# Side-chain swaps in an antibody Fv modelled against CysO

Target, the sulfur carrier protein CysO: MPATGSTLAAVIDDLEANHAGLKDRLINDGKLHRFVNVYVNDEDVRFSGGLDTEVADGDSVTILPAVAGG

Starting antibody Fv: VH: EVQLVESGGSVVQPGRALRLSCAASGITIRHSAYYWVRQAPGKGLEWLGVIIVPDGNTYYADSVKGRFTISRDNSKNTLYLQMNSLRIEDTAVYYCAKEPAIDVGSPLSEEVWGQGTTVTVSS VL: QSVLTQPRSVSGSPGQSVTISCTGTSSDIGAYNYVSWYQQHPGKAPKFMIYDVSKRASGVPDRFSGSKSGNTASLIISGLQAEDEADYYCSSIDNSGRMVFGGGTQLTVL

Computed backbone of the complex, before any changes:
Amino acid sequence: MPATGSTLAAVIDDLEANHAGLKDRLINDGKLHRFVNVYVNDEDVRFSGGLDTEVADGDSVTILPAVAGG
Amino acid sequence: EVQLVESGGSVVQPGRALRLSCAASGITIRHSAYYWVRQAPGKGLEWLGVIIVPDGNTYYADSVKGRFTISRDNSKNTLYLQMNSLRIEDTAVYYCAKEPAIDVGSPLSEEVWGQGTTVTVSS
Amino acid sequence: QSVLTQPRSVSGSPGQSVTISCTGTSSDIGAYNYVSWYQQHPGKAPKFMIYDVSKRASGVPDRFSGSKSGNTASLIISGLQAEDEADYYCSSIDNSGRMVFGGGTQLTVL
């Protein structure tokens, strides 16, 4: 899935353009849904700025849209 | 094609330990989360716990917390379920499953289940 | 007892429609759109059918559909066929972050 942008929010906007409805699945009220986990270079974005996390060209971005867990 | 194959199920006595494996093919486990579910004979499905492979975090159902441990070996592309202090009530078919994942730059991956491995705990 | 309540059994004739209900609470089905449905034939692993309440997994015929209203999710099977005879399970994620299953519904095609 091609994605462009300098923040995770921009990456998700790019994904939405190719996958209608994805953004609503991932984001509620300006924040990631509780059970959505996102990793940039295997690091949980909740510890690096959430949707404001910087994403560079070549970075690995993994989205787990419905992970059960505490 | 993504496939999960469980193995290691056997007949064991109460109080013993057993390790199950879940070998993945067609996908690298590093970029997903995996969970275990069991089904006792004639019963429904029971979620046991999850491993989130990118960061290695695990979470467990209360029924197995403290006795079961989920782990992975990225180099073998395999998940494990270590079951300690087994009880007769742990008799079940054990399934592993892969959560859906979006790895940006790759095709979307759907949920996948293995075919199960049978554990019988009997005196 | 399962967290999500399903009828123990339902039945229908070939060509008819059936609905299987899955009732939870405001802390699971009522709170989140993480409802999935699984089909299980005897001796087989569960087969992933529906996710996100209403989306079909790859290869699932469009006669299988899902919906929810309030705390109750529904699996609707139209144009019922003999091979649809199986057990059906719903699942959700609750406020404690756990995956929860319904008790299962045995569908008989008469």
């Amino acid at each position: 899935m091609p994605a462009t942008g300098s923040t995770l929010a921009a990456v998700i906007d790019d994904l939405e353009a190719n996958h209608a409805g994805l953004k609503d699945r991932l984001i509620n009220d300006g924040k990631l849904h509780r059970f959505v986990n996102v990793y940039v270079n295997d690091e949980d974005v909740r510890f690096s700025g959430g949707l404001d996390t910087e994403v560079a060209d070549g970075d690995s971005v993994t989205i787990l849209p419905a992970v059960a867990g505490g | 094609e993504v496939q999960l194959v469980e193995s290691g199920g056997s007949v064991v006595q109460p109080g013993r330990a057993l390790r199950l494996s879940c070998a993945a093919s067609g996908i690298t486990i590093r970029h997903s989360a995996y969970y275990w579910v069991r089904q006792a004979p004639g019963k429904g499905l029971e979620w046991l716990g999850v491993i989130i492979v990118p960061d290695g975090n695990t979470y467990y159902a209360d029924s197995v917390k403290g006795r079961f441990t989920i782990s992975r070996d990225n180099s073998k592309n395999t998940l494990y379920l270590q079951m300690n202090s087994l009880r007769i009530e742990d008799t079940a078919v054990y399934y592993c499953a892969k959560e859906p994942a979006i790895d940006v730059g790759s095709p979307l991956s759907e949920e996948v289940w293995g075919q199960g491995t049978t554990v019988t705990v009997s005196s | 007892q399962s967290v999500l309540t399903q009828p123990r059994s339902v039945s229908g004739s070939p060509g008819q429609s059936v609905t299987i209900s899955c009732t939870g609470t405001s802390s699971d089905i009522g709170a989140y759109n993480y409802v999935s449905w699984y089909q299980q034939h005897p001796g087989k692993a569960p087969k992933f059918m529906i996710y996100d309440v209403s989306k079909r997994a790859s290869g699932v015929p469009d006669r299988f559909s899902g919906s929810k209203s309030g705390n109750t999710a529904s699996l609707i099977i139209s144009g019922l066929q003999a091979e649809d005879e199986a057990d059906y399970y719903c699942s959700s994620i609750d406020n404690s972050g756990r995956m929860v299953f319904g008790g299962g519904t045995q569908l008989t095609v008469l």

The site spanned the target's Val61–Leu64 strand, the neighbouring Tyr39, helical residues including Leu15 and Arg25, several loops and the Pro65–Gly70 tail. Antibody residues carry H: or L: for the heavy or light chain and are numbered sequentially along each; target residues have no prefix. All structures and binding effects were computed, and only experiments could confirm them.

## H:Ala33 to Leu and H:Ser106 to Ala

In the starting design, H:Ala33 of CDR-H1 lay against Val67, while H:Ser106 of CDR-H3 had no lasting contact. The pair of swaps gave a predicted loss. Leucine still met Val67 and alanine stayed free, but hydrogen bonds appeared elsewhere while packing on Tyr39, Phe35 and Ala68 diminished. The bulkier leucine may have shifted the fit, although it was not tested alone.

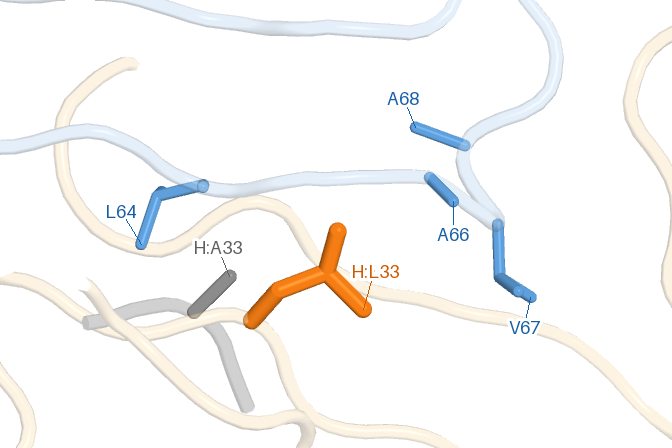
H:Ala33 to Leu near Val67 and Ala68, with the old side chain gray, the new one orange and target residues blue. Dashes in these pictures mark polar contacts in a single prediction; a bond that most other predictions lack is treated as absent in the text.

## H:Asp55 to Met

H:Asp55 of CDR-H2 hydrogen-bonded to Tyr39 and packed against it, close to the like-charged Asp44. With methionine, predicted binding was far weaker. No reliable bound arrangement emerged, so its contacts could not be read. The hydrogen bond plausibly mattered more than relief from charge repulsion.

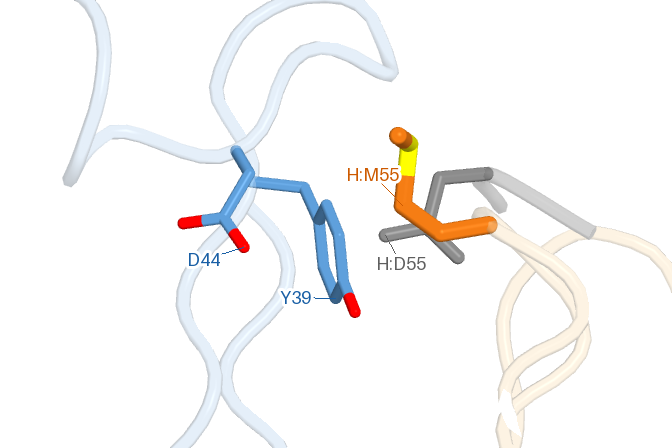
H:Asp55 to Met beside Tyr39 and Asp44.

## H:Arg30 to Asn

H:Arg30 of CDR-H1 formed a salt bridge with Asp42. Asparagine left predicted affinity essentially unchanged. It made no stable contact, but H:His31 gained a hydrogen bond to Asp42, perhaps compensating for the bridge and for some packing lost at Tyr39 and His19.

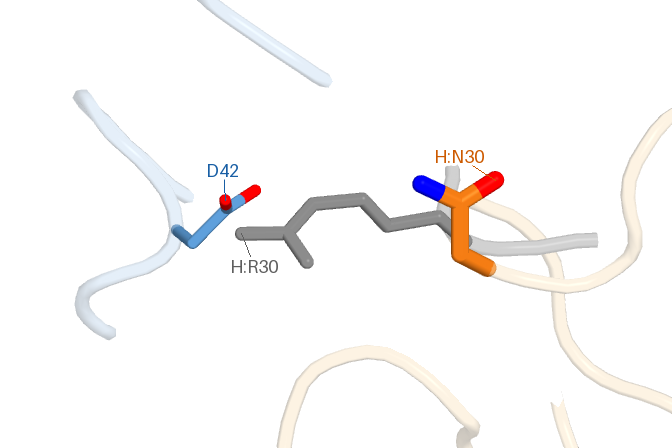
H:Arg30 to Asn near Asp42.

## L:Asp94 to Thr

L:Asp94 of CDR-L3 only grazed Phe35. The threonine design ranked level with the start. Its contact was equally marginal, suggesting that the charge contributed little; H:Leu108 also lost its packing on His19.

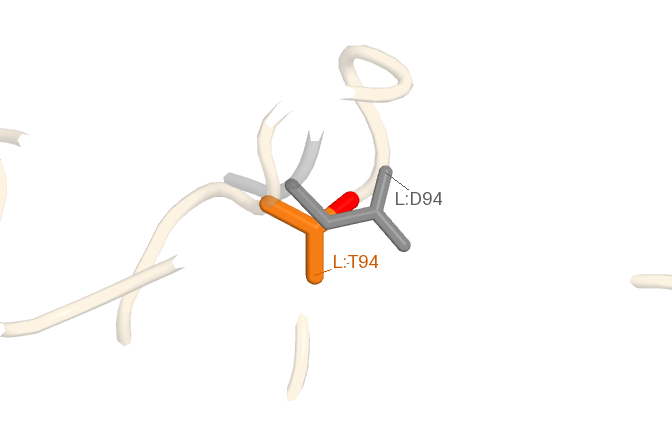
L:Asp94 to Thr, with no target residue close enough to draw.

## H:Leu108 to Tyr

H:Leu108 of CDR-H3 rested on His19. Tyrosine brought no appreciable change in predicted binding. The ring left His19 and just brushed Arg25, so leucine's contact was apparently worth little.

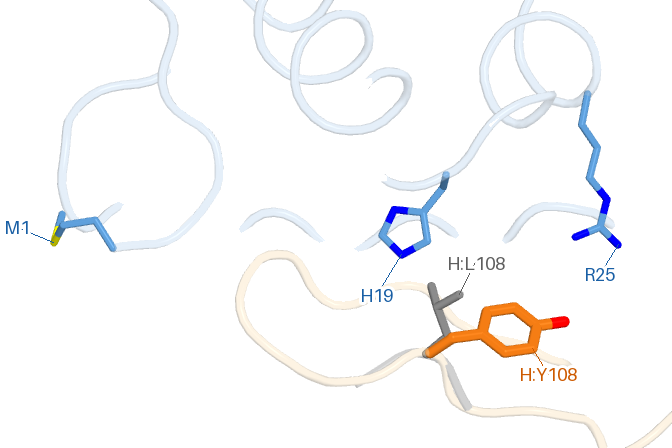
H:Leu108 to Tyr among Met1, His19 and Arg25.

## H:Leu108 to Gly and L:Ser96 to Tyr

This design removed the side chain resting on His19 and enlarged L:Ser96, which skimmed Arg34 from CDR-L3. It ranked lower. Glycine made no lasting contact, and tyrosine still scarcely reached Arg34. Added loop flexibility or unproductive bulk could have been responsible, and the starting design remained the best so far.

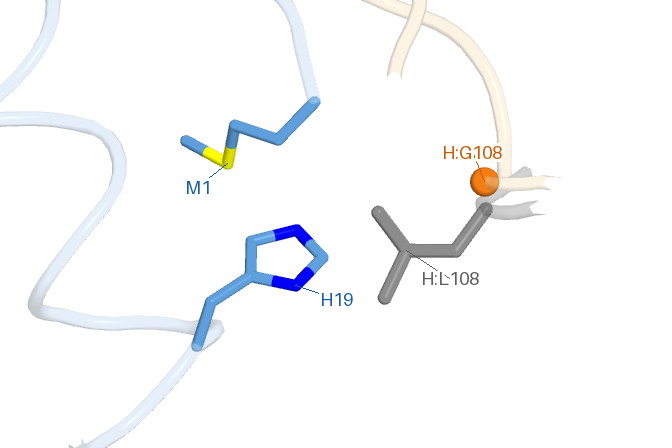
H:Leu108 to Gly near Met1 and His19.

## H:Pro100 to Phe and H:Ile102 to Leu

In CDR-H3, H:Pro100 lightly touched Leu64 and Pro65, while H:Ile102 packed on Leu22 and Ile63 and shared a backbone hydrogen bond with Ile63. Predicted affinity held steady. Leucine preserved those interactions, as suited a similar hydrophobic residue, and phenylalanine settled against Pro65 without a net benefit for the pair.

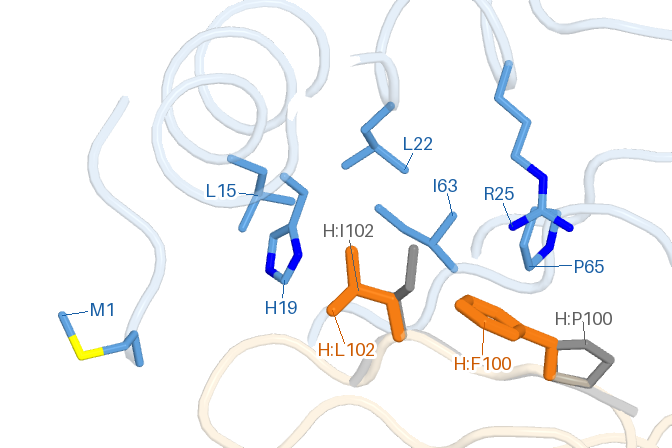
H:Pro100 to Phe and H:Ile102 to Leu near Leu22, Arg25, Ile63 and Pro65.

## H:Ser106 to Gly

H:Ser106 had no regular partner on the target. Removing its side chain was predicted to be neutral. Glycine made no contact either, suggesting that the hydroxyl was dispensable.

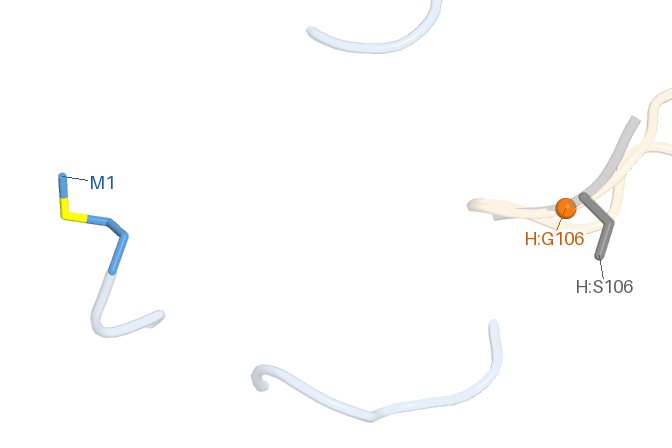
H:Ser106 to Gly near Met1.

## H:Pro54 to Ile and H:Asp103 to Val

H:Pro54 of CDR-H2 packed on Tyr39, and H:Asp103 of CDR-H3 hydrogen-bonded to Thr62. Together the swaps produced a predicted gain, and this became the best design so far. Isoleucine kept Tyr39 and reached Asp42 and Thr62, while valine gave up the hydrogen bond and only brushed Val61 and Thr62. Broader packing or one fewer acid to desolvate may have helped, but neither swap was isolated.

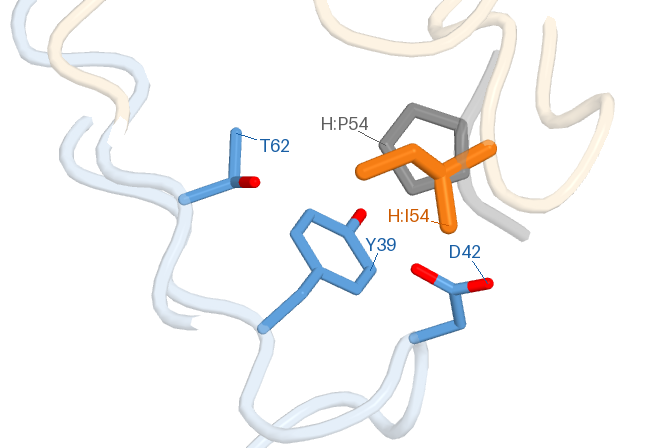
H:Pro54 to Ile beside Tyr39, Asp42 and Thr62.

## H:Val104 to Ala

H:Val104 of CDR-H3 packed on Leu15 and Val61, with a backbone hydrogen bond to Val61. Predicted affinity decreased with alanine. Both Val61 interactions survived, but Leu15 was out of reach, and packing by H:Ile102 on Ile63 and H:Leu108 on His19 was lost. A methyl group was probably too small to seat the loop in this hydrophobic patch.

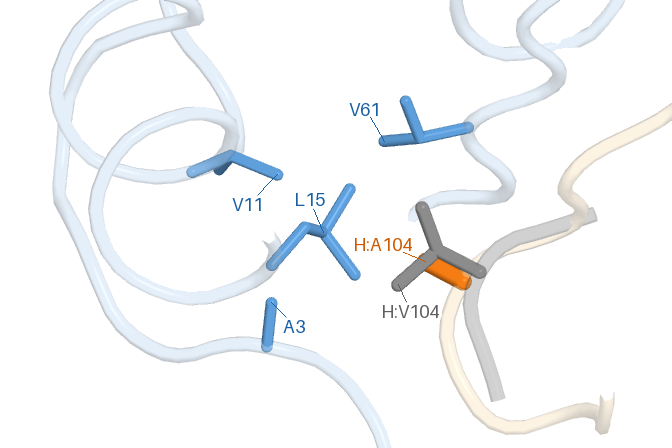
H:Val104 to Ala among Ala3, Val11, Leu15 and Val61.

## H:Pro100 to Glu

H:Pro100 made only glancing contact with Leu64 and Pro65. The glutamate design ranked higher and was carried forward. The new side chain packed on Pro65 and formed a salt bridge with Arg25. Phenylalanine had also reached Pro65 without a gain, albeit alongside another swap, so the charge pairing was the likelier cause.

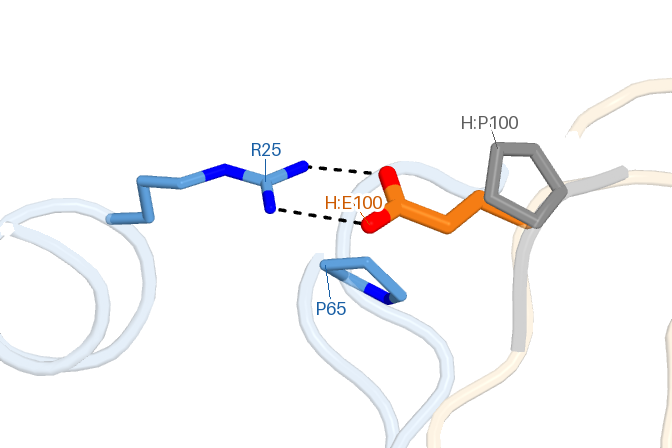
H:Pro100 to Glu beside Arg25 and Pro65.

## H:Leu108 to Ile

Here the leucine on His19 was exchanged for its isomer. Predicted binding was stronger, and the swap was kept. Isoleucine also packed on His19, so the contacts did not explain the gain; branching nearer the backbone may have steadied the loop.

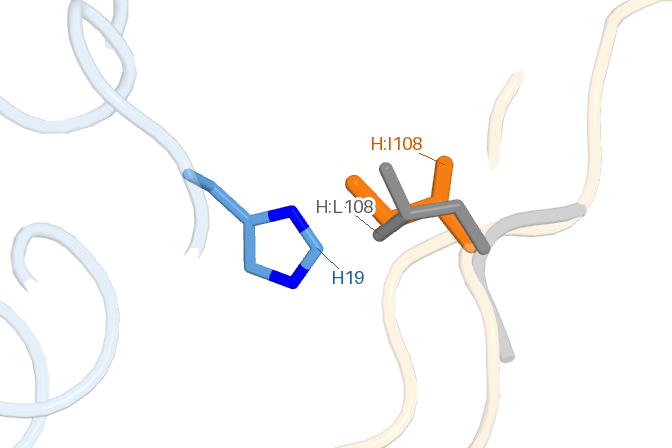
H:Leu108 to Ile beside His19.

## H:Tyr59 to Asn and H:Ile108 to Leu

H:Tyr59 of CDR-H2 lay over Gly69 and Gly70, and H:Ile108 touched His19. A predicted loss followed. Asparagine met only Gly69 and leucine had no steady partner, although H:Ile52 and L:Ile93 picked up contacts with Leu64 and Ala66. Undoing the previous gain probably contributed, leaving the cost of removing the aromatic ring uncertain.

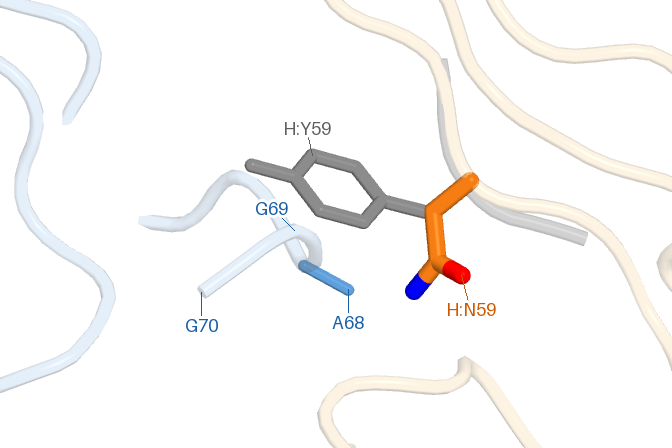
H:Tyr59 to Asn near Ala68, Gly69 and Gly70.

## L:Tyr32 to Phe and L:Tyr51 to Trp

In the best design so far, L:Tyr32 of CDR-L1 packed on Phe35 and hydrogen-bonded to Arg34, while framework residue L:Tyr51 lay against Arg25. The combination lowered predicted affinity. Both new rings kept their packing partners, but phenylalanine lacked the hydroxyl to bond with Arg34. That loss was a plausible cause, though tryptophan's bulk could also have counted.

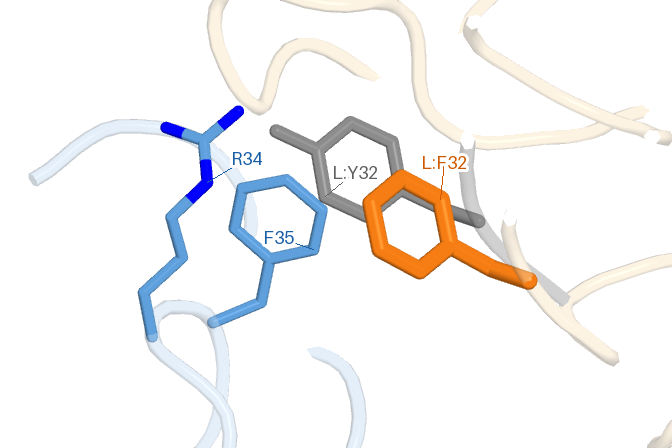
L:Tyr32 to Phe beside Arg34 and Phe35.

## H:Val104 to Ile

H:Val104 now touched Ala3 as well as Leu15 and Val61. Isoleucine ranked about equally and was not retained. It kept Leu15, Val61 and the backbone hydrogen bond, and traded Ala3 for Val11. Valine apparently already supplied enough bulk.

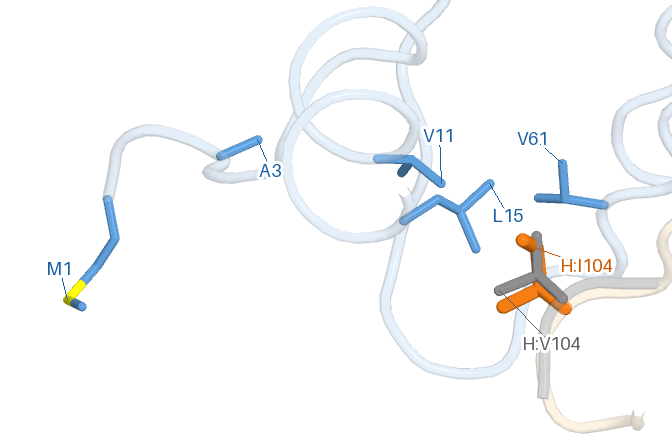
H:Val104 to Ile among Ala3, Val11, Leu15 and Val61.

## L:Tyr51 to Asp

The ring of L:Tyr51 packed against Arg25. Predicted binding was much the same with aspartate. The short acid hardly reached Arg25 and formed no salt bridge; longer-range attraction may have offset the lost packing.

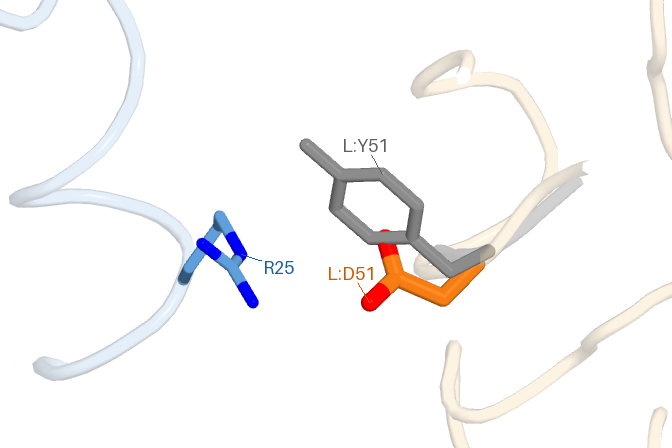
L:Tyr51 to Asp near Arg25.

## H:Gly105 to Ile

H:Gly105 of CDR-H3 shared a backbone hydrogen bond with Met1. The isoleucine design ranked lower. That bond disappeared, no contact replaced it, and H:Val104 lost Leu15. A branched side chain probably disfavored the loop shape that glycine allowed.

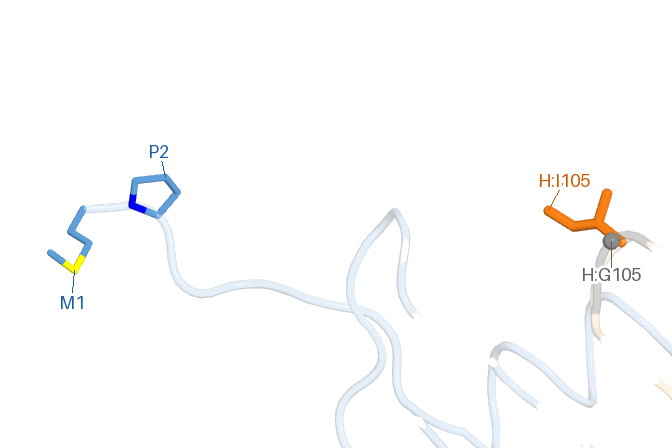
H:Gly105 to Ile near Met1 and Pro2.

## L:Asp94 to Ile

L:Asp94 still sat at the fringe of Phe35. Isoleucine gave neither a predicted gain nor a loss. Like threonine, it merely grazed the ring, consistent with a position that contributed little directly.

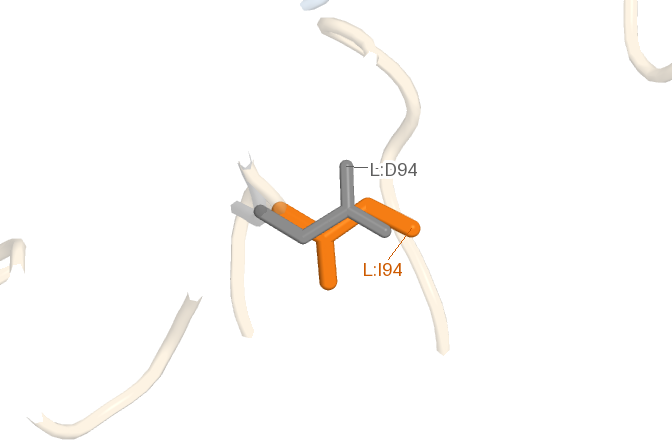
L:Asp94 to Ile, with no target residue near enough to be shown.

## The best design and what the predictions favored

The best design overall: VH: EVQLVESGGSVVQPGRALRLSCAASGITIRHSAYYWVRQAPGKGLEWLGVIIVIDGNTYYADSVKGRFTISRDNSKNTLYLQMNSLRIEDTAVYYCAKEEAIVVGSPISEEVWGQGTTVTVSS VL: QSVLTQPRSVSGSPGQSVTISCTGTSSDIGAYNYVSWYQQHPGKAPKFMIYDVSKRASGVPDRFSGSKSGNTASLIISGLQAEDEADYYCSSIDNSGRMVFGGGTQLTVL

It carried H:Pro54 to Ile, H:Pro100 to Glu, H:Asp103 to Val and H:Leu108 to Ile. Its predicted binding was far stronger than that of the start, and its interface was modelled with confidence.

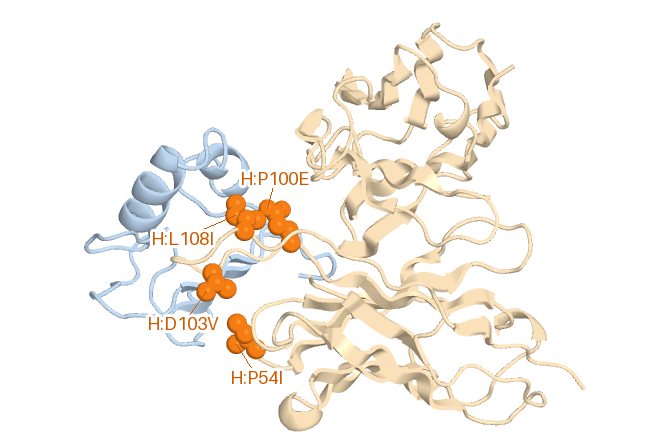
The final complex, with the target pale blue, the antibody pale orange and the changed side chains as orange spheres.

The predictions favored a CDR-H3 that paired its backbone with Met1, Val61 and Ile63 and covered the hydrophobic patch around Leu15 and Leu22. That meant isoleucine or leucine at H:102, valine or isoleucine at H:104 and glycine at H:105. Glutamate at H:100 complemented Arg25, alongside L:Asp52, and isoleucine was the best residue tried at H:108, against His19.

Around Tyr39 and Thr62, the models favored the hydrogen-bonding H:Asp55 and, as a pair, H:Ile54 and H:Val103. They also supported keeping the small H:Ala33 at Val67, H:Tyr59 over the terminal glycines and L:Tyr32 at Arg34 and Phe35, though these were changed only in combination. H:30, H:106 and L:94 tolerated the single swaps tried. The clearest changes to avoid were methionine at H:55, alanine at H:104 and a bulky branched side chain at H:105.